User: The target is the Rho-binding antiterminator from Dyadobacter.

Target sequence: MSKRIIRIAGNRLRPQLLQLTGQMLNVVQQDGLTYYGQLVQIEKDGFTISDQRNHLHHFVDAELYEIVLDQKAAF

Starting antibody Fv, numbered sequentially along each chain: VH: QVQLVESGGGVVQPGRSLRLSCAASGFTFSDYFMHWIRQSPGKGLEWVAIIGGDEDFIYYADSVKGRFTISRDNSKNTLYLQMNSLRAEDTAVYYCAKDGLEPGIYTGAMAVWGQGTTVTVSS VL: DIQMTQSPSTLSTSVGDRVTITCRASQSIDNFLAWYQQKPGKAPKLLIYKASSLLSGVPSRFSGSGSGTEFTLTISSLQPDDFATYYCQQALKGITFGQGTKLEIK

Structure prediction before any mutation:
């Protein structure tokens, strides 16, 4: 199985964040903890994902290391 | 109560510039994402641009990228749209709008609209 | 881009009728959908967000339903104040509006 991986550094996320709404993201925090879920809400200084058990995880921009996602075909 | 009042519309020739302003009151302006939307008989409602509480969350519709610039002055509670290289298809009523109901949360829903200001681009 | 198509374009109806307006997205938008009402010479007014959440102050005769690609706005018993144009709008991937549905008195 072949995947194309896209990595977005935490400090470069805000200009791209709107385009990621509804996508499944791997969120890597500065402390190394990683979370997986759908981007469901954007806040002034962060964002929220919903994991596959529908639990919400809230992230603050300053604590973010990177976002990792699989690229989908353009529609 | 929340109020948005646009100004700066007018009649201009193609290739010219206009700057629209939107005066906001009745809420903590810096806490909200703000939009410009336009409406024309030919294209109906068309989203134009968004800006976050600071200037690091800015997006444009493809039809205006490179020609329009959204900005805000939080000390004056004012949203701006600088429109350069205007074309006939930019003719519309331009609305500013406050995103959502809660401070600091983007919803993509325009909870409050101004009355609009008319831009006519005609040779 | 996600295309939003409304039907019907115009609906002629009478006070007291139940009205249903449909909005179809070209791809799934989950529940990232809003409904607006616009009267002539006025700005649009938000009625419903997240497909089914009624904005405070909007009469309870308005309701929204749907998810994915098909959504409906329903007015359970039409009042004279409800004759207007209605727009749907998606916010999942960028922001796009439907072309509108004009609700006219029969």
């Amino acid at each position: 199985m072949s995947k194309r991986i896209i990595r977005i550094a935490g400090n470069r996320l805000r200009p791209q964040l709107l385009q990621l709404t509804g996508q499944m993201l791997n969120v890597v925090q500065q402390d190394g903890l990683t979370y997986y879920g759908q981007l469901v809400q954007i806040e002034k200084d962060g964002f929220t994902i919903s994991d596959q058990r529908n639990h919400l995880h809230h992230f603050v921009d300053a604590e973010l290391y990177e976002i990792v996602l699989d690229q989908k075909a353009a529609f | 109560q929340v109020q948005l009042v646009e100004s700066g519309g007018g009649v201009v020739q193609p290739g010219r510039s206009l700057r629209l302003s939107c005066a906001a009151s009745g809420f903590t302006f810096s806490d909200y994402f703000m939009h410009w939307i336009r409406q024309s008989p030919g294209k109906g409602l068309e989203w134009v641009a968004i800006i976050g509480g600071d200037e690091d969350f800015i997006y444009y519709a493809d039809s205006v990228k490179g020609r329009f610039t959204i900005s805000r002055d939080n000390s004056k509670n004012t949203l701006y749209l600088q429109m350069n290289s205007l074309r006939a298809e930019d003719t519309a009523v331009y609305y500013c709008a406050k995103d959502g109901l809660e401070p600091g949360i983007y919803t993509g829903a325009m909870a409050v609209w101004g009355q609009g200001t008319t831009v006519t681009v005609s040779s | 881009d996600i295309q939003m198509t409304q039907s019907p374009s115009t609906l002629s109806t009478s006070v007291g009728d139940r009205v249903t307006i449909t909005c179809r997205a070209s791809q799934s938008i989950d529940n990232f959908l809003a409904w607006y009402q616009q009267k002539p010479g006025k700005a649009p007014k938000l009625l419903i967000y997240k497909a089914s959440s009624l904005l405070s102050g909007v009469p309870s005769r308005f309701s929204g339903s749907g998810s994915g690609t098909e959504f409906t706005l329903t007015i359970s018993s039409l009042q004279p104040d409800d004759f207007a144009t209605y727009y749907c709008q998606q916010a999942l991937k960028g922001i796009t509006f439907g072309q509108g549905t004009k609700l006219e008195i029969k």

All structures and binding effects discussed here are computed, not measured.

Does heavy-chain Y to F at position 106 strengthen or weaken the complex?

Model: It is predicted to weaken it, so the starting design remains the parent. Y106, in CDR-H3, rests against target L18 and I42 and makes a backbone hydrogen bond with I42. F removes only the hydroxyl, yet the candidate has no reliable placement, which those contacts don't explain.

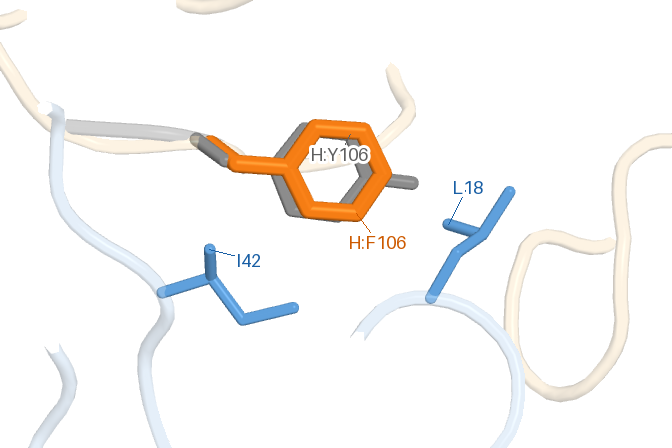
Heavy-chain Y to F at position 106 beside target L18 and I42, with the old side chain gray, the new one orange and target residues blue. Throughout, dashed lines are the polar contacts of just the one model drawn; the description keeps to bonds found in a majority of the models.

User: Do heavy-chain I to H at position 50 and light-chain Q to V at position 27 improve binding?

Model: No, predicted binding is far worse. Heavy-chain I50 grazes target L18, light-chain Q27 has no lasting contact, and the candidate's position is uncertain. A polar ring may sit poorly near that leucine, but neither swap is tested alone.

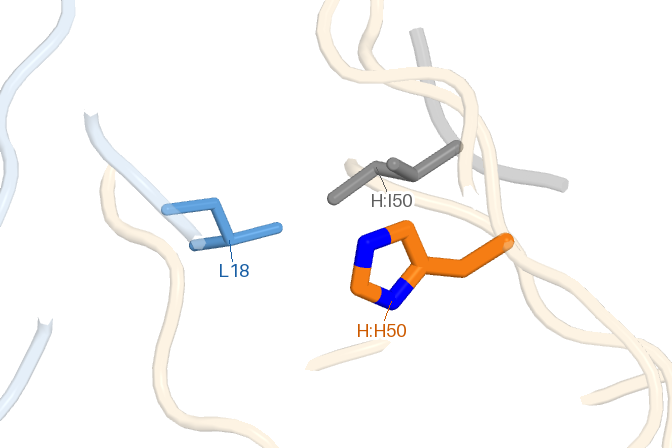
Heavy-chain I to H at position 50, with target L18.

User: With heavy-chain I to V at position 105 and light-chain A to Q at position 91, how would the binder fare?

Model: Likely worse than the parent. Heavy-chain I105 leans on target Q41, while light-chain A91 makes no consistent contact. Valine shortens the reach and glutamine adds polar bulk. Either could matter, but the modelled complex is too uncertain to say.

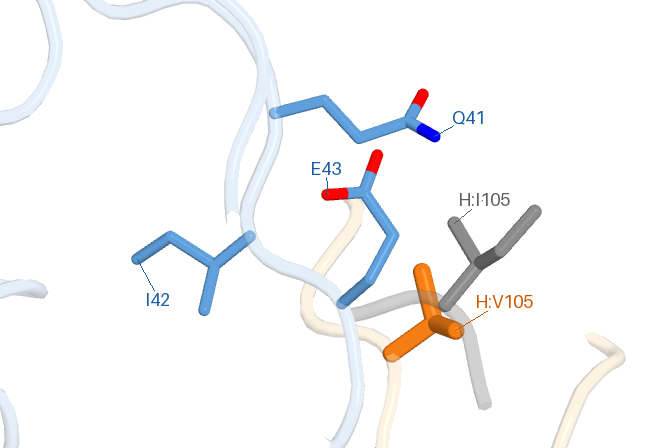
Heavy-chain I to V at position 105, with target Q41, I42 and E43.

User: Are heavy-chain F to Y at position 57 and G to S at position 104 worth making?

Model: Probably not; binding is predicted to fall sharply. Heavy-chain F57 lies against target L18 and I42, and heavy-chain G104 shares a backbone hydrogen bond with target K44. No dependable arrangement emerges. A hydroxyl might be awkward on that hydrophobic patch, though the serine could also contribute.

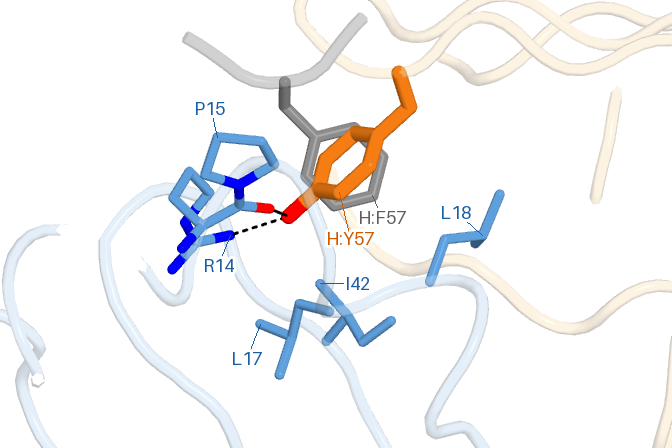
Heavy-chain F to Y at position 57, with target R14, P15, L17, L18 and I42.

User: Weaker or stronger with heavy-chain D to E at position 56?

Model: Stronger, by prediction, and this becomes the parent. D56, in CDR-H2, presses against target R14, whereas E56 only brushes R14 and P15. Nearby heavy-chain D54 gains a salt bridge with R14, so the longer side chain may help indirectly. The gain comes despite D54 approaching the like-charged target D61, and light-chain D30 losing its hydrogen bond to target Q38.

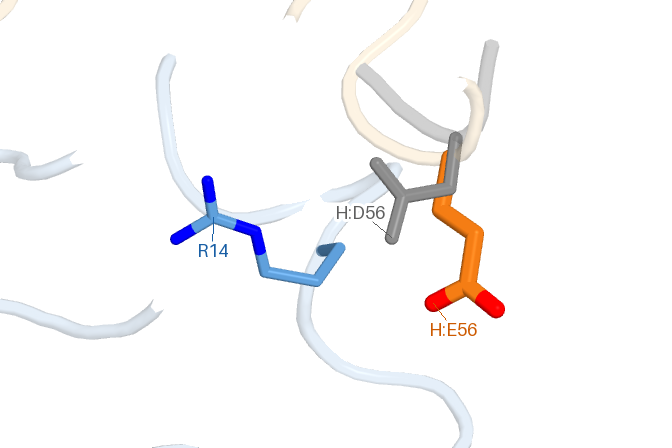
Heavy-chain D to E at position 56, with target R14.

User: What are heavy-chain F to I at position 57 and Y to F at position 59 likely to do to binding?

Model: Likely diminish it. I57 keeps target R14 and L18 but loses I42. Y59 hydrogen-bonds to the target backbone from R14 through L18; F59, lacking the hydroxyl, merely touches L18 and Q19. Heavy-chain F33 also loses target E43 and K44, although light-chain D30 regains target Q38. The missing backbone bonds are a plausible cause, but the swaps aren't separated.

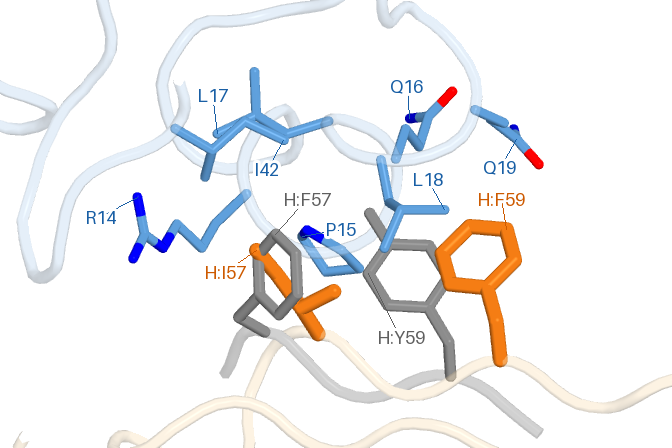
Heavy-chain Y to F at position 59 and F to I at position 57, with target R14 through Q19 and I42.

User: Does heavy-chain I to P at position 58 strengthen or weaken the complex?

Model: It weakens it greatly in the prediction, leaving no trustworthy placement. I58 has no persistent target contact, but it sits between heavy-chain F57 and Y59. Proline restricts the backbone and lacks an amide hydrogen, so it may distort the segment presenting both rings.

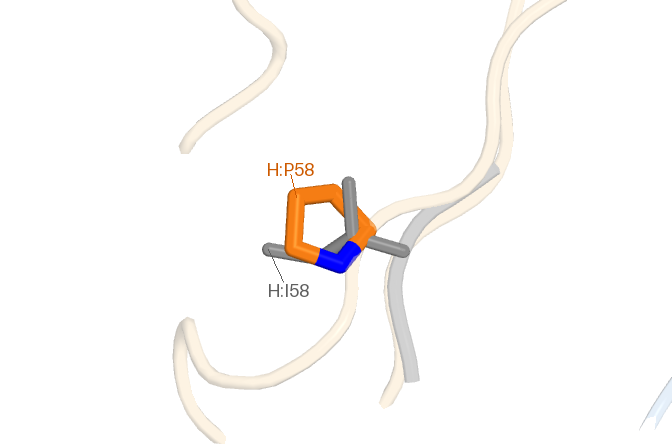
Heavy-chain I to P at position 58, overlaid on the parent's pose, with no target residue close enough to draw.

User: Do heavy-chain S to G at position 30 and Y to R at position 106 give better binding?

Model: No, computed binding is much worse, and the binder's location is unclear. In the parent, S30 just skims target K44, while Y106 covers target L18 and I42. A charged arginine seems a poor match for that hydrophobic pair, though the glycine may share the blame.

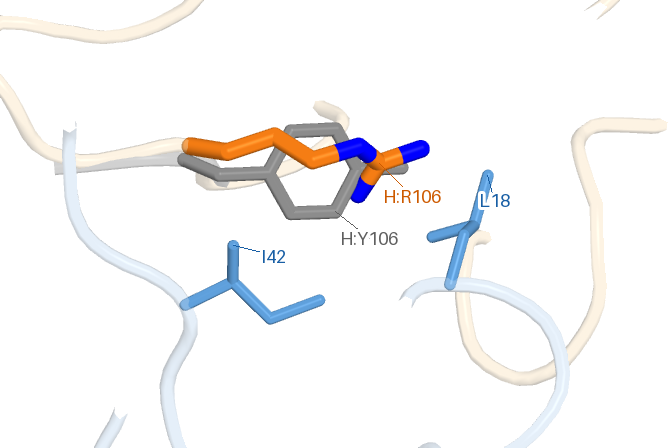
Heavy-chain Y to R at position 106, overlaid on the parent's pose, with target L18 and I42.

User: How would heavy-chain G to K at position 104 with light-chain G to T at position 94 compare with the parent?

Model: Likely better, and both swaps carry forward. Heavy-chain K104 keeps the backbone hydrogen bond with target K44 and now also lies against that residue, perhaps through its long hydrocarbon stem. Light-chain position 94 has no regular contact before or after, but its neighbour K93 gains target Q19. Either swap could be responsible.

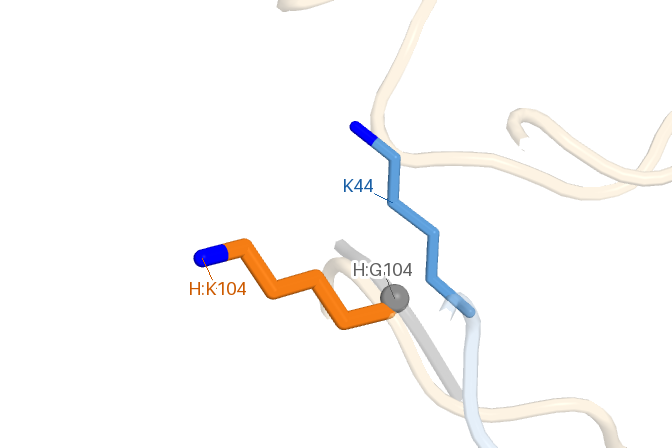
Heavy-chain G to K at position 104, with target K44.

User: What about heavy-chain Y to F at position 106 with light-chain L to F at position 92: worth it?

Model: Probably, yes. A gain is predicted, making this the parent. Heavy-chain F106 retains target L18 and I42 and the backbone bond. Light-chain L92 touches target T21; the broader F92 reaches G22 too, and light-chain K93 gains T21. Since F106 alone hurt the starting design, the benefit may come from F92 or depend on the accompanying changes.

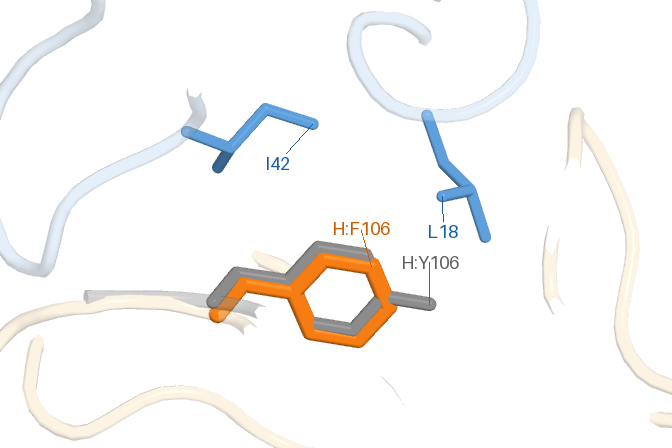
Heavy-chain Y to F at position 106, with target L18 and I42.

User: Weaker or stronger with heavy-chain I to G at position 58 and F to Y at position 106?

Model: Much weaker, as modelled, with no settled binding position. I58 only grazes target P15, while F106 rests on target L18 and I42. Tyrosine served at 106 in earlier parents, so a loosening of CDR-H2 by glycine is a reasonable but unproven suspect.

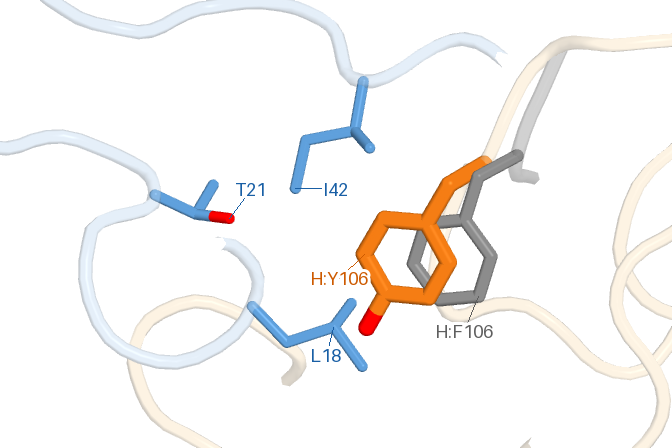
Heavy-chain F to Y at position 106, with target L18, T21 and I42.

User: What should heavy-chain K to E at position 104 and I to Q at position 105 do to binding?

Model: Likely diminish it greatly. E104 keeps the same contacts with target K44, forming no salt bridge despite the opposite charge. Q105 trades isoleucine's firm contact with target Q41 for glancing ones with Q41, I42 and E43, while heavy-chain F106 gains a backbone hydrogen bond to Q41. Looser packing or an acid near target E43 might cost binding, but the contacts hardly explain so large a drop.

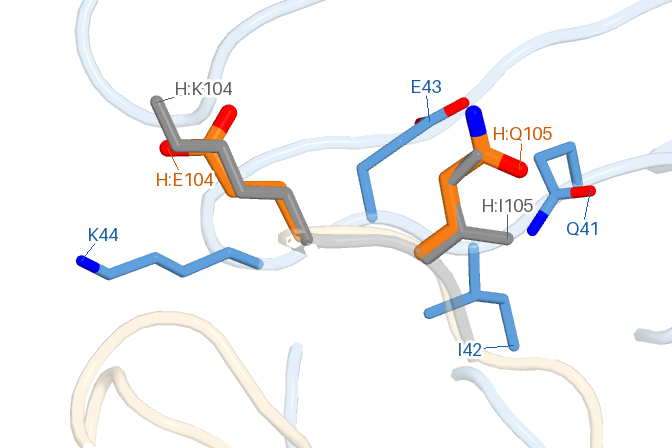
Heavy-chain K to E at position 104 and I to Q at position 105, with target Q41 through K44.

User: Do heavy-chain K to H at position 104 and light-chain A to D at position 91 strengthen or weaken the complex?

Model: They are predicted to weaken it severely, and the candidate can't be placed with confidence. Heavy-chain K104 runs alongside target K44, and light-chain A91 brushes target L18. Histidine may follow K44 less easily, or aspartate may put an unwelcome charge beside the leucine.

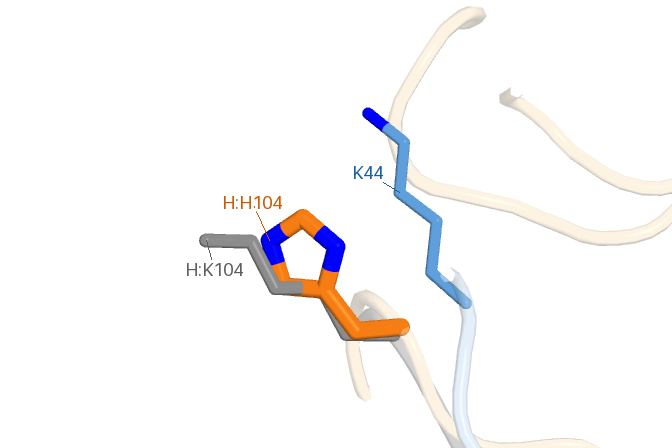
Heavy-chain K to H at position 104, overlaid on the parent's pose, with target K44.

User: Do heavy-chain F to Q at position 33 and light-chain F to Y at position 92 improve binding?

Model: No, it is expected to be far worse. Heavy-chain F33, in CDR-H1, spans target I42, E43 and K44, and light-chain F92 covers target T21 and G22. One swap removes a ring and the other adds a hydroxyl. Without a reliable model of the complex, their effects can't be untangled.

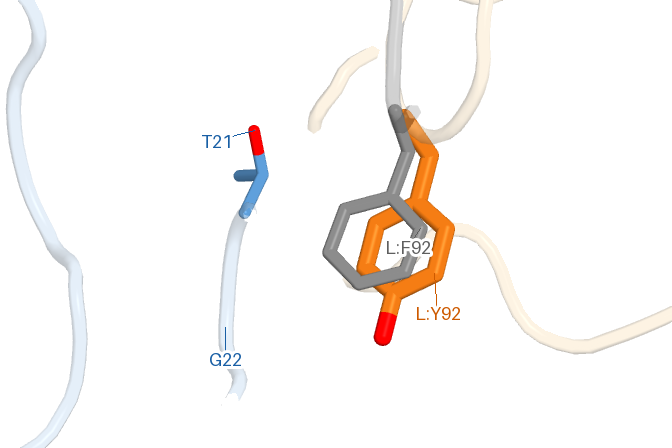
Light-chain F to Y at position 92, overlaid on the parent's pose, with target T21 and G22.

User: Were the binder to carry heavy-chain F to L at position 106, how would it fare?

Model: Likely far worse than the parent. L106 keeps its contact and backbone bond with target I42 but no longer reaches L18. Light-chain K93 loses target Q19 and T21, while heavy-chain F57 picks up target L17. This lone swap suggests that hydrophobicity is not enough, and that a ring helps span L18 and I42.

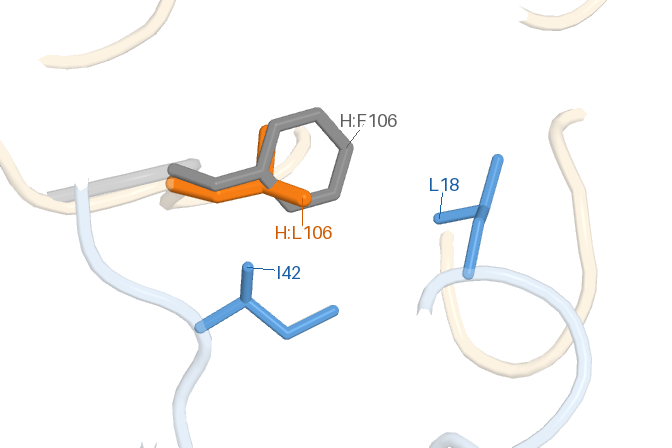
Heavy-chain F to L at position 106, with target L18 and I42.

User: Is heavy-chain F to Y at position 106 with light-chain K to G at position 93 worth it?

Model: Probably not; a steep fall is predicted. Heavy-chain Y106 preserves the contacts of F106. Light-chain K93 lies against target Q19 and T21, but G93 only skims them and L18, although heavy-chain Y59 gains Q19. That points toward the lost lysine side chain, without isolating it.

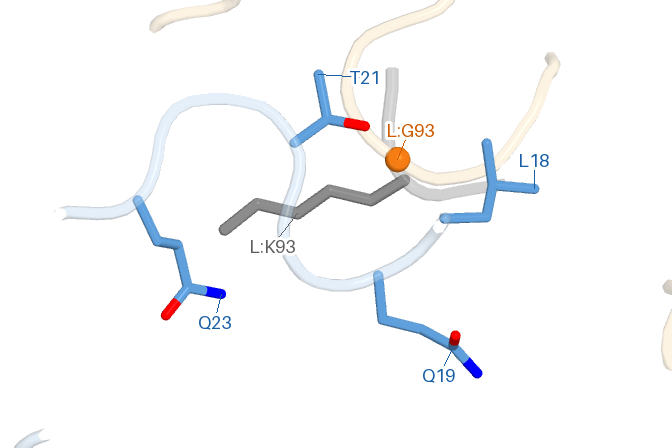
Light-chain K to G at position 93, with target L18, Q19, T21 and Q23.

User: Weaker or stronger with heavy-chain Y to L at position 59 and light-chain F to L at position 92?

Model: Predicted to be far weaker. Heavy-chain L59 loses tyrosine's backbone hydrogen bonds and all stable target contact. Light-chain L92 leaves target T21 and G22 for V40 and L56, heavy-chain F57 loses target L18, and light-chain K93 loses T21. The binder appears to shift. Earlier parents worked with L92, so losing Y59 seems the likelier cause.

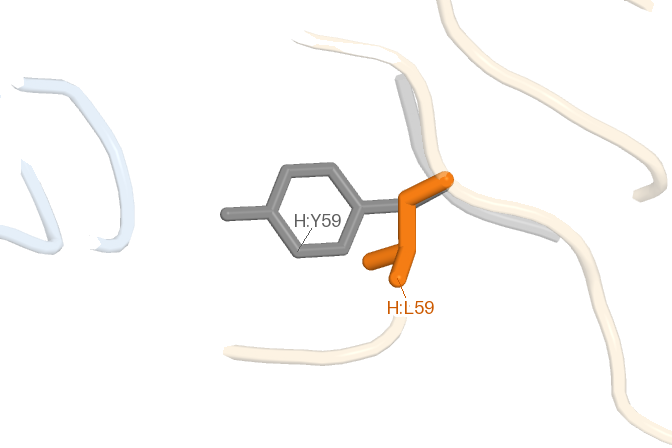
Heavy-chain Y to L at position 59, with the parent overlaid on the new pose and no target residue close enough to draw.

User: Which design is best overall?

Model: The one carrying heavy-chain E56, K104 and F106 with light-chain F92 and T94. It is predicted to bind far better than the start, with moderate confidence in its interface.

Final sequence: VH: QVQLVESGGGVVQPGRSLRLSCAASGFTFSDYFMHWIRQSPGKGLEWVAIIGGDEEFIYYADSVKGRFTISRDNSKNTLYLQMNSLRAEDTAVYYCAKDGLEPKIFTGAMAVWGQGTTVTVSS VL: DIQMTQSPSTLSTSVGDRVTITCRASQSIDNFLAWYQQKPGKAPKLLIYKASSLLSGVPSRFSGSGSGTEFTLTISSLQPDDFATYYCQQAFKTITFGQGTKLEIK

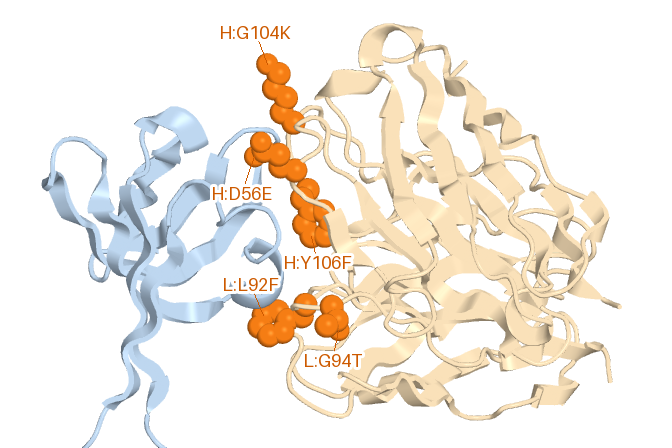
The final complex, with the target pale blue, the binder pale orange and side chains that differ from the start as orange spheres.

User: What does this target want from a binder?

Model: The predictions favor aromatic rings at heavy-chain 57 and 106 over target L18 and I42, with F or Y at 106 depending on context. They also favor heavy-chain Y59, whose hydroxyl can bond to the target backbone from R14 through L18.

Near target R14, they favor heavy-chain E56 alongside the salt bridge from D54. Along target Q41 through K44, the best design uses heavy-chain F33, K104 and I105, backbone bonds from heavy-chain 30, 104 and 106, and a salt bridge from heavy-chain D31 to K44. Light-chain F32, F92 and K93 supply rings and a long side chain around target Q19, T21 and G22.

The clearest things to avoid are proline at heavy-chain 58 and leucine at heavy-chain 106. On the less certain evidence of paired swaps, the predictions also disfavor charge or added polarity beside target L18, removing the hydroxyl of heavy-chain Y59, and trimming light-chain K93 to glycine.